User: The target is tubulin-specific chaperone A from Acytosteliales: MVLVSKSSTLASDLNRNLKVKIDSLKRLEKDYKYYQKELEEQKNTVQQFKNDSTKDEYDVKKQVEILDENKTMIIDTVKRLTDSVNILTDFLDDNQDKTESLEQYNEALELVERLYSEYLDGN

The starting nanobody, numbered sequentially, is: QVQLQESGGGLVQAGGSLRLSCAASGSILFPILMGWYRQAPGKQRELVAAIARGGEEAYANSVKGRFTISRDNAANTVYLQMNSLKPEDTAVYYCNVLSFRKRPKVTEYWGQGTQVTVSS

Folding the sequences together gives this model.
């Protein structure tokens, strides 16, 4: 049985938009964690090349350049992540009277609060 | 009521060094990304350097090897060590901070700017 109404259609549109924003933020968080892992692996690779007698000065320099690129990717990803957090937060604020009833509202709130805690409580 | 207090600017001869600092204060400020931008007269403001909470740093190509950014997370302070200064580094330098404040929304804060003048 299919139930269709203007109210049901509006809620479906908002839920779909909310899901897209949640999924986008989750993907960026995954990318950030991936780049952090890649950075640590590249730090190890630079150290390994420095200790390897079969690697010359140019080999080491190349690996250092890759390390610098990894750092740049992390900065860019942090900027993208903060933009995505703001987009989701603004969506929730702008539609608060409607979004609080959506099935994914609590998921969105928990995601934003977890990222907020992760970036704040690094003390 | 977040305030950014910049210091360390001034006049220096080419080849010299300066160290800029920017302390963030206020009710609650948890910086995610801190950085320095600069603007010369008649030019657009450009990124000089940025540093993430985890210590990852990036630089504009024009300053790589000469400038070093660092941060003290306990003091919510960011530093820019500027060595081998050139006349083209002459600009107003602005502190920039991206931070959560009271809710899960990132807010961008700017300092008032500090003048750096490099004489030939």
């Amino acid at each position: 049985m299919v139930l269709v109404s203007k109210s049901s259609t509006l809620a479906s549109d908002l839920n779909r938009n909310l899901k897209v924003k949640i999924d986008s933020l989750k993907r960026l968080e995954k990318d950030y964690k991936y780049y952090q892992k890649e950075l640590e692996e590249q730090k190890n690779t630079v150290q390994q090349f420095k200790n390897d007698s079969t690697k010359d000065e140019y080999d080491v320099k190349k690996q250092v350049e890759i390390l610098d690129e990894n750092k740049t990717m992390i900065i860019d990803t942090v900027k993208r992540l903060t933009d995505s957090v703001n987009i989701l937060t603004d969506f929730l604020d702008d539609n608060q009277d409607k979004t609080e009833s959506l099935e994914q509202y609590n998921e969105a709130l928990e995601l934003v609060e977890r990222l907020y805690s992760e970036y704040l409580d690094g003390n | 009521q977040v305030q950014l207090q910049e210091s360390g600017g001034g006049l220096v001869q080419a080849g010299g060094s300066l160290r800029l600092s920017c302390a963030a204060s206020g009710s609650i400020l948890f910086p995610i990304l801190m950085g320095w931008y600069r603007q010369a007269p008649g030019k657009q403001r450009e990124l000089v350097a940025a540093i993430a909470r985890g210590g990852e740093e990036a630089y504009a190509n024009s300053v790589k090897g000469r400038f070093t950014i660092s941060r003290d997370n306990a003091a919510n302070t960011v530093y820019l060590q500027m060595n081998s200064l050139k006349p083209e580094d002459t600009a107003v330098y602005y502190c920039n901070v991206l931070s959560f404040r009271k809710r899960p929304k990132v807010t961008e804060y700017w300092g008032q700017g500090t003048q750096v003048t490099v004489s030939s």

Model: All structures and binding changes here are computational predictions rather than observations.

User: The first design changes the nanobody's glutamate 56 to leucine and lysine 102 to tryptophan. Glu56, in CDR2, rests against target Leu39 and Ile74, while Lys102, in CDR3, grazes target Tyr116. What happens?

Model: Predicted binding is reduced, so the starting nanobody remains the incumbent. Leucine looks suited to those hydrophobic neighbours, but no reliable pose emerges to explain the loss.

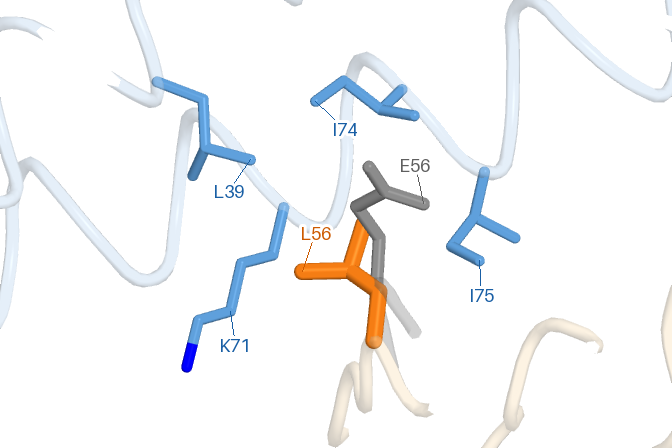
Glutamate 56 to leucine is shown near Leu39, Lys71, Ile74 and Ile75, with the old side chain gray, the new orange and target residues blue. Only one of the repeated predictions is pictured each time, with dashes for its possible hydrogen bonds; the description keeps to bonds found in a majority of the models.

User: What about isoleucine 32 to aspartate in CDR1 and alanine 50 to phenylalanine in CDR2? Ile32 contacts target Thr82 and Tyr119, and Ala50 brushes target Ile75.

Model: This is a far poorer predicted binder. Its placement is uncertain, but burying a charge could be costly, as could crowding a ring into alanine's space.

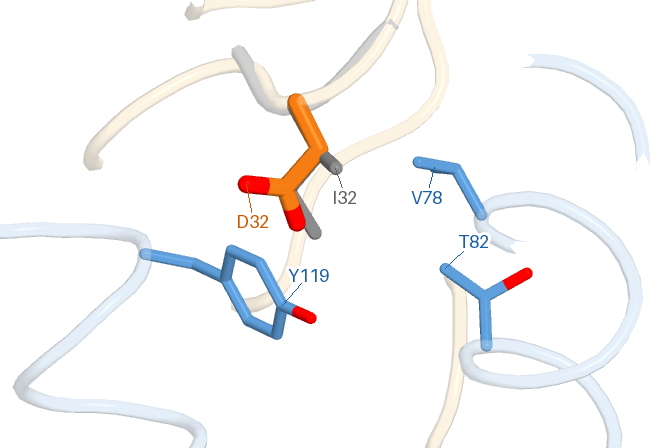
Isoleucine 32 to aspartate is overlaid on the incumbent's pose beside target Val78, Thr82 and Tyr119.

User: And isoleucine 32 to leucine, beside target Thr82 and Tyr119, with arginine 53 to tyrosine? CDR2's Arg53 hydrogen-bonds to the backbone of target Tyr119.

Model: Predicted binding is reduced. The new contacts are unclear, though leucine's different branching or the loss of arginine's hydrogen bond may matter.

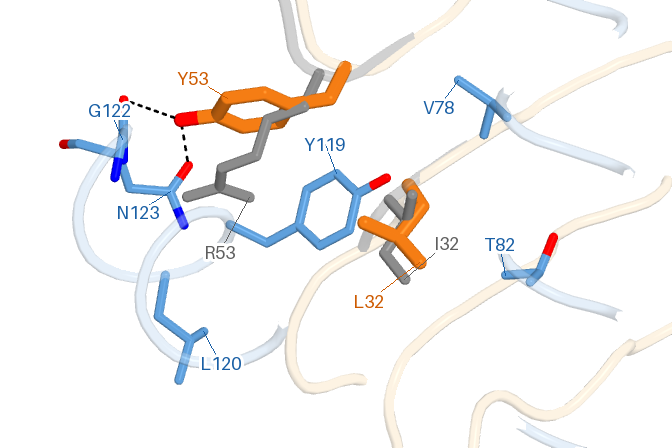
Arginine 53 to tyrosine and isoleucine 32 to leucine appear with target Val78, Thr82, Tyr119 and Leu120.

User: Within CDR1, how do phenylalanine 30 to tyrosine and leucine 33 to tyrosine fare? Phe30 meets target Leu120, and Leu33 meets target Ile75 and Lys79.

Model: They give a poorer predicted binder with no dependable pose. Both add bulk and a hydroxyl, which may disturb largely nonpolar contacts.

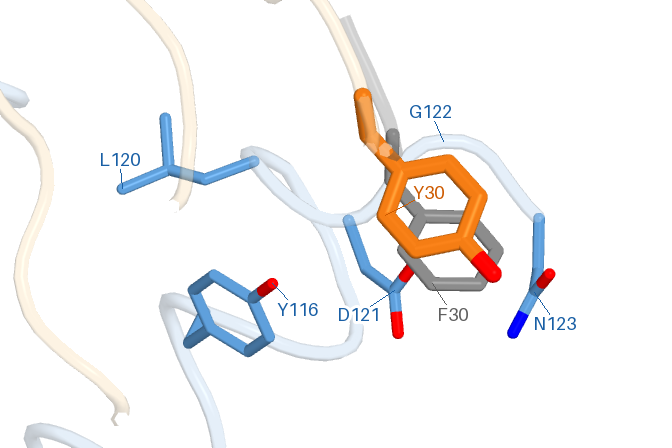
Phenylalanine 30 to tyrosine is shown near target Tyr116, Leu120 and Asp121.

User: Consider leucine 33 to histidine and alanine 52 to threonine. Leu33 lies against target Ile75 and Lys79, while CDR2's Ala52 just reaches that isoleucine.

Model: Predicted binding is reduced. The geometry is unsettled, but added polarity may be unwelcome around hydrophobic target Ile75.

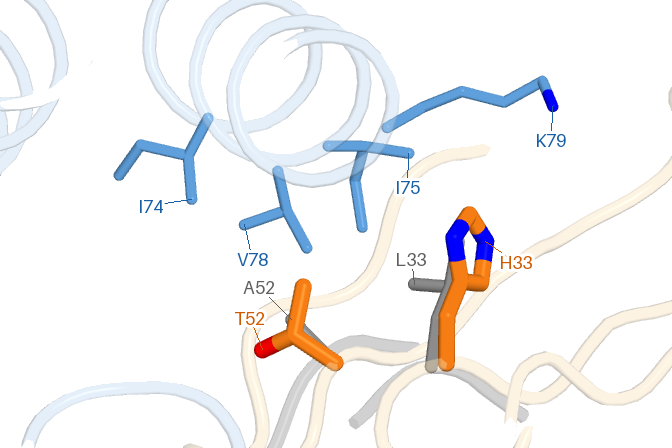
Leucine 33 to histidine and alanine 52 to threonine appear with target Ile74, Ile75, Val78 and Lys79.

User: What of arginine 53 to threonine and alanine 58 to leucine, both in CDR2? Arg53 bonds to target Tyr119's backbone, and Ala58 sits against target Ile75.

Model: The design is a poorer predicted binder and cannot be placed reliably. Threonine may be too short for the hydrogen bond, or leucine too large for alanine's spot.

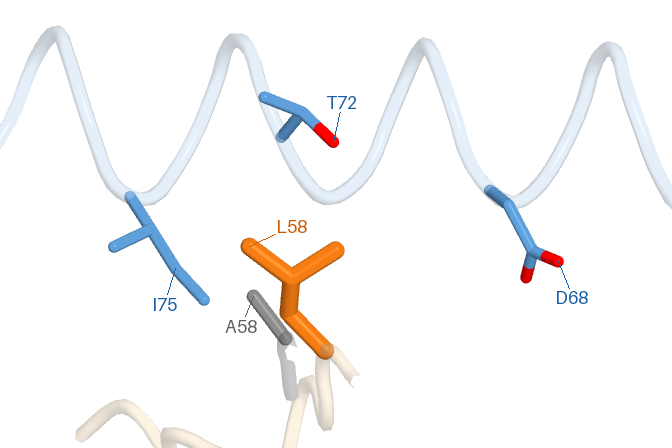
Alanine 58 to leucine is shown beside target Asp68, Thr72 and Ile75.

User: Suppose leucine 33 to tyrosine accompanies leucine 98 to valine. Leu33 contacts target Ile75 and Lys79, and CDR3's Leu98 skims target Thr82.

Model: Predicted binding is reduced, with no trustworthy new contacts. A ring at position 33 may fit badly, although each example includes a second mutation.

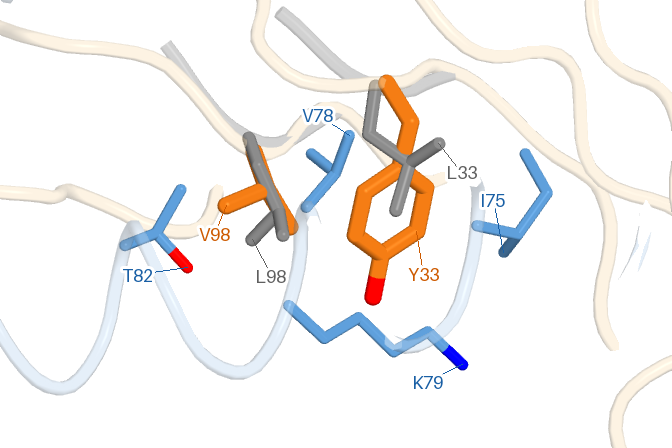
Leucine 33 to tyrosine and leucine 98 to valine are overlaid on the incumbent's pose near target Ile75, Val78, Lys79 and Thr82.

User: How about alanine 58 to tyrosine and lysine 105 to histidine? Ala58 touches target Ile75. CDR3's Lys105 lies against target Asn86 and forms a salt bridge with target Asp90.

Model: It is a poorer predicted binder, of uncertain pose. Mostly neutral histidine probably cannot replace the salt bridge, and tyrosine may crowd the target helix.

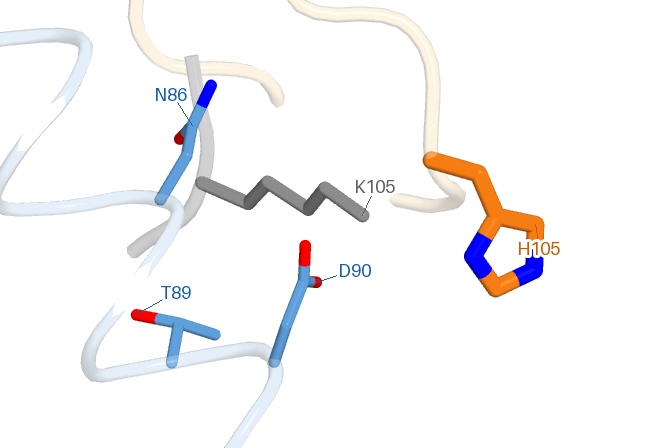
Lysine 105 to histidine is overlaid on the incumbent's pose beside target Asn86, Thr89 and Asp90.

User: And glutamate 57 to tryptophan with valine 106 to tryptophan? CDR2's Glu57 grazes target Lys71 and Ile75. CDR3's Val106 contacts target Thr82, and its backbone hydrogen-bonds to target Asn86.

Model: Predicted binding is reduced. No clear arrangement emerges, but two large rings may be hard to accommodate, and a negative charge near target Lys71 disappears.

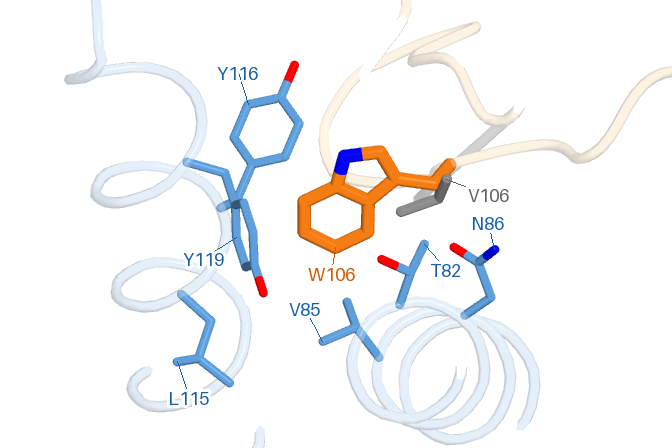
Valine 106 to tryptophan is shown near target Thr82, Val85, Asn86 and Tyr119.

User: What about alanine 52 to asparagine and lysine 102 to tryptophan? The originals only brush target Ile75 and Tyr116, respectively.

Model: The pair makes a poorer predicted binder, without reliable contacts to explain why. Tryptophan 102 now appears in two losing designs, which is suggestive but does not isolate it.

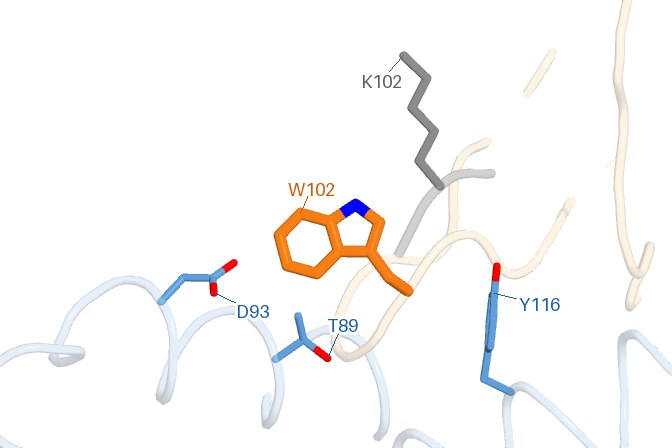
Lysine 102 to tryptophan is overlaid on the incumbent's pose near target Thr89, Asp93 and Tyr116.

User: Take isoleucine 51 to leucine and valine 106 to threonine. CDR2's Ile51 skims target Ile75, while Val106 meets target Thr82 and Asn86.

Model: Predicted binding is reduced. Both mutations roughly preserve size, and without a credible pose the cause stays open.

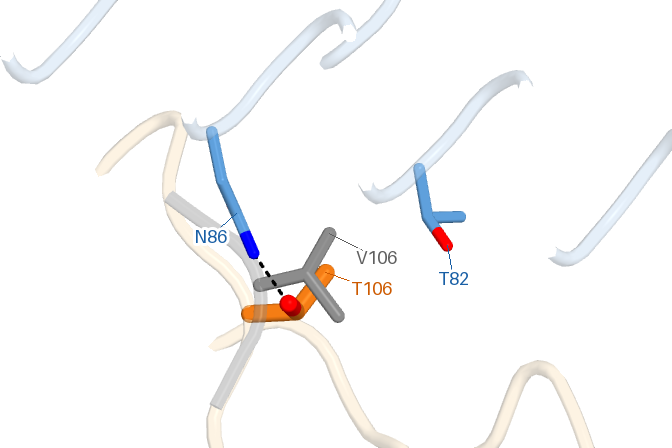
Valine 106 to threonine appears beside target Thr82 and Asn86.

User: What follows from glutamate 57 to valine and phenylalanine 100 to isoleucine? Glu57 lightly touches target Lys71 and Ile75, and CDR3's Phe100 leans on target Tyr116 and Tyr119.

Model: A poorer predicted binder results. Its contacts are uncertain, but losing the acid may hurt, or isoleucine's branch near the backbone may fit the tyrosines awkwardly.

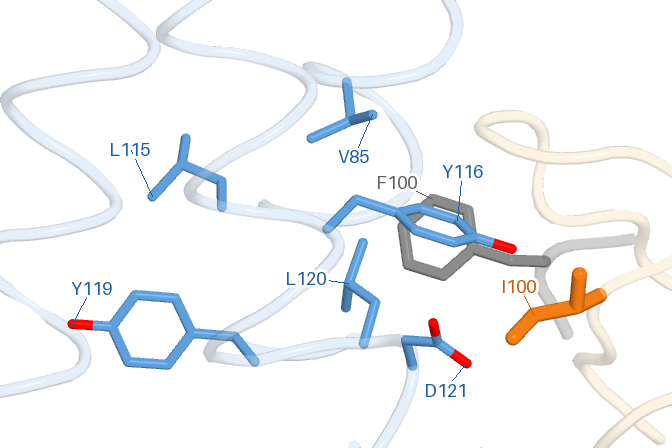
Phenylalanine 100 to isoleucine is shown with target Val85, Tyr116, Tyr119 and Leu120.

User: And alanine 52 to valine with alanine 58 to leucine? Both alanines touch target Ile75, Ala52 only marginally.

Model: Predicted binding is reduced, so the starting nanobody is still the incumbent. There is no firm pose, but every design enlarging either alanine loses, suggesting limited room.

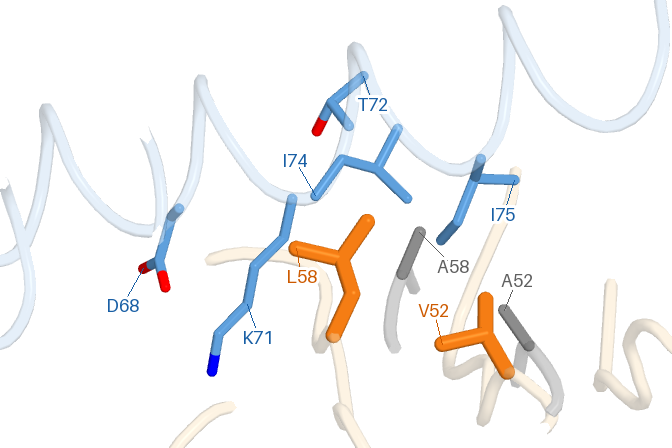
Alanine 58 to leucine and alanine 52 to valine appear near target Asp68, Lys71, Thr72, Ile74 and Ile75.

User: How do leucine 33 to isoleucine and valine 106 to glutamine fare? Leu33 contacts target Ile75 and Lys79. Val106 contacts target Thr82 and bonds through its backbone to target Asn86.

Model: Predicted binding is improved, and this design becomes the incumbent. Ile33 rests against target Val78 and Lys79, while Gln106 makes no lasting contact. Binder Leu98 now packs against target Lys79 and Thr82, and binder Ser99's backbone bonds to target Asn86. Meanwhile, binder Ala58 leaves target Ile75, and binder Pro104 loses its backbone bond to target Thr89 and its contact with target Val112. CDR3 seems to settle differently along the helix, though neither mutation alone can be credited.

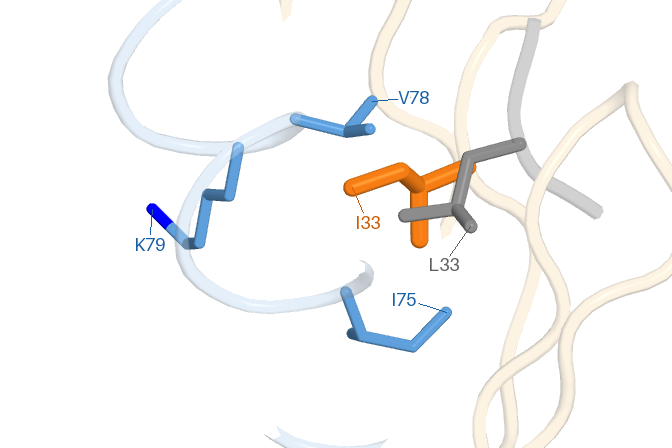
Leucine 33 to isoleucine is shown beside target Ile75, Val78 and Lys79.

User: On that incumbent, what about phenylalanine 30 to threonine and glutamate 56 to isoleucine? Phe30 touches target Leu120, and Glu56 touches target Ile74.

Model: This is a better predicted binder, and both mutations carry forward. Thr30 merely grazes target Asp121, while Ile56 lies against target Lys71 and Ile74. A hydrophobic side chain plausibly suits that isoleucine and the lysine's carbon chain. Leucine 56 loses in a different background with a different partner mutation, however, so hydrophobicity alone is no guarantee.

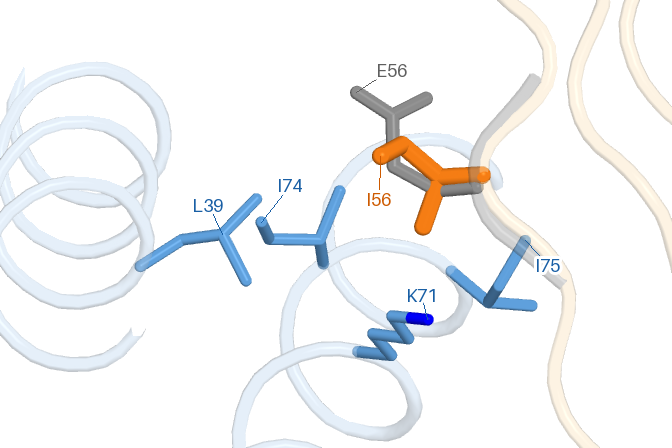
Glutamate 56 to isoleucine appears with target Leu39, Lys71, Ile74 and Ile75.

User: And glutamate 57 to aspartate with phenylalanine 100 to leucine? Glu57 now forms a salt bridge with target Lys71, and Phe100 contacts target Thr82, Val85, Tyr116 and Leu120.

Model: Predicted binding is improved, making this the incumbent. Asp57 keeps the salt bridge, and Leu100 nestles against target Tyr116 and Tyr119. Unlike the earlier valine and isoleucine pair, this one retains the charge and branches farther from the backbone at position 100. Either could help, although the background also differs.

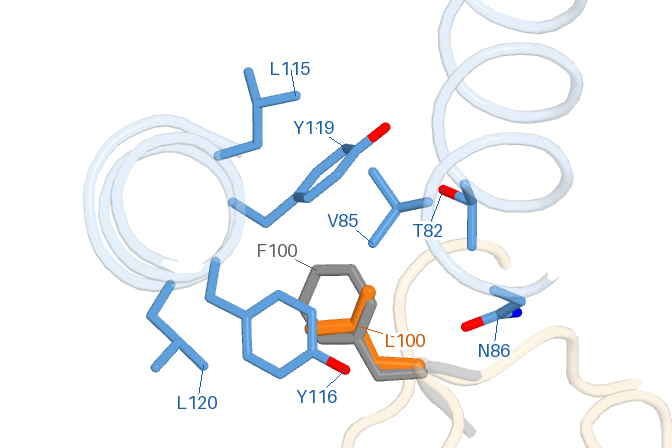
Phenylalanine 100 to leucine is shown near target Thr82, Val85, Tyr116, Tyr119 and Leu120.

User: Which design is best overall, and what does this target want?

Model: The best is that incumbent: QVQLQESGGGLVQAGGSLRLSCAASGSILTPIIMGWYRQAPGKQRELVAAIARGGIDAYANSVKGRFTISRDNAANTVYLQMNSLKPEDTAVYYCNVLSLRKRPKQTEYWGQGTQVTVSS

It carries Thr30, Ile33, Ile56, Asp57, Leu100 and Gln106. It is a far better predicted binder than the start, with moderate confidence in its modelled interface.

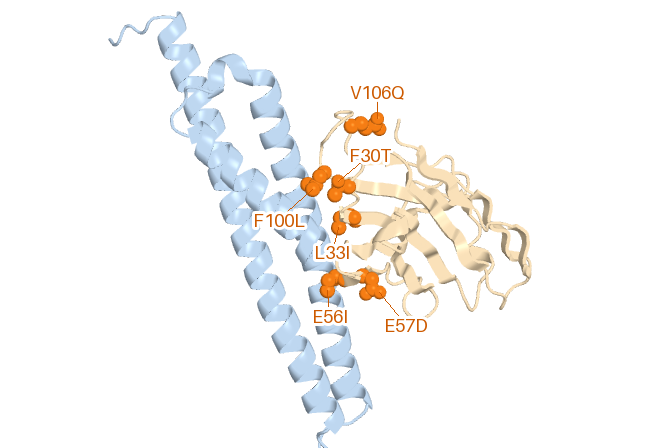
The whole complex shows the target in pale blue and the binder in pale orange, with mutated side chains as orange spheres.

The predictions favor medium-sized aliphatic side chains along the target's helices. Binder Ile56 covers target Lys71, Ile74 and Ile75. Binder Ile33 and Leu98 together cover target Val78, Lys79 and Thr82, while binder Ile32 and Leu100 both meet target Tyr119.

They also favor complementary charges around that core. Binder Asp57 pairs with target Lys71, binder Arg101 with target Asp90 and Asp93, and binder Lys105 with target Asp94. Backbone hydrogen bonds link binder Ser99 and Arg101 to target Asn86, and binder Gly54 to target Asn123.

They disfavor designs with aspartate at binder position 32, rings at 33, tryptophan at 102, larger replacements for alanines 50, 52 and 58, or loss of charge at 53, 57 or 105. Because every mutation comes paired with another, these single-position lessons remain inferences.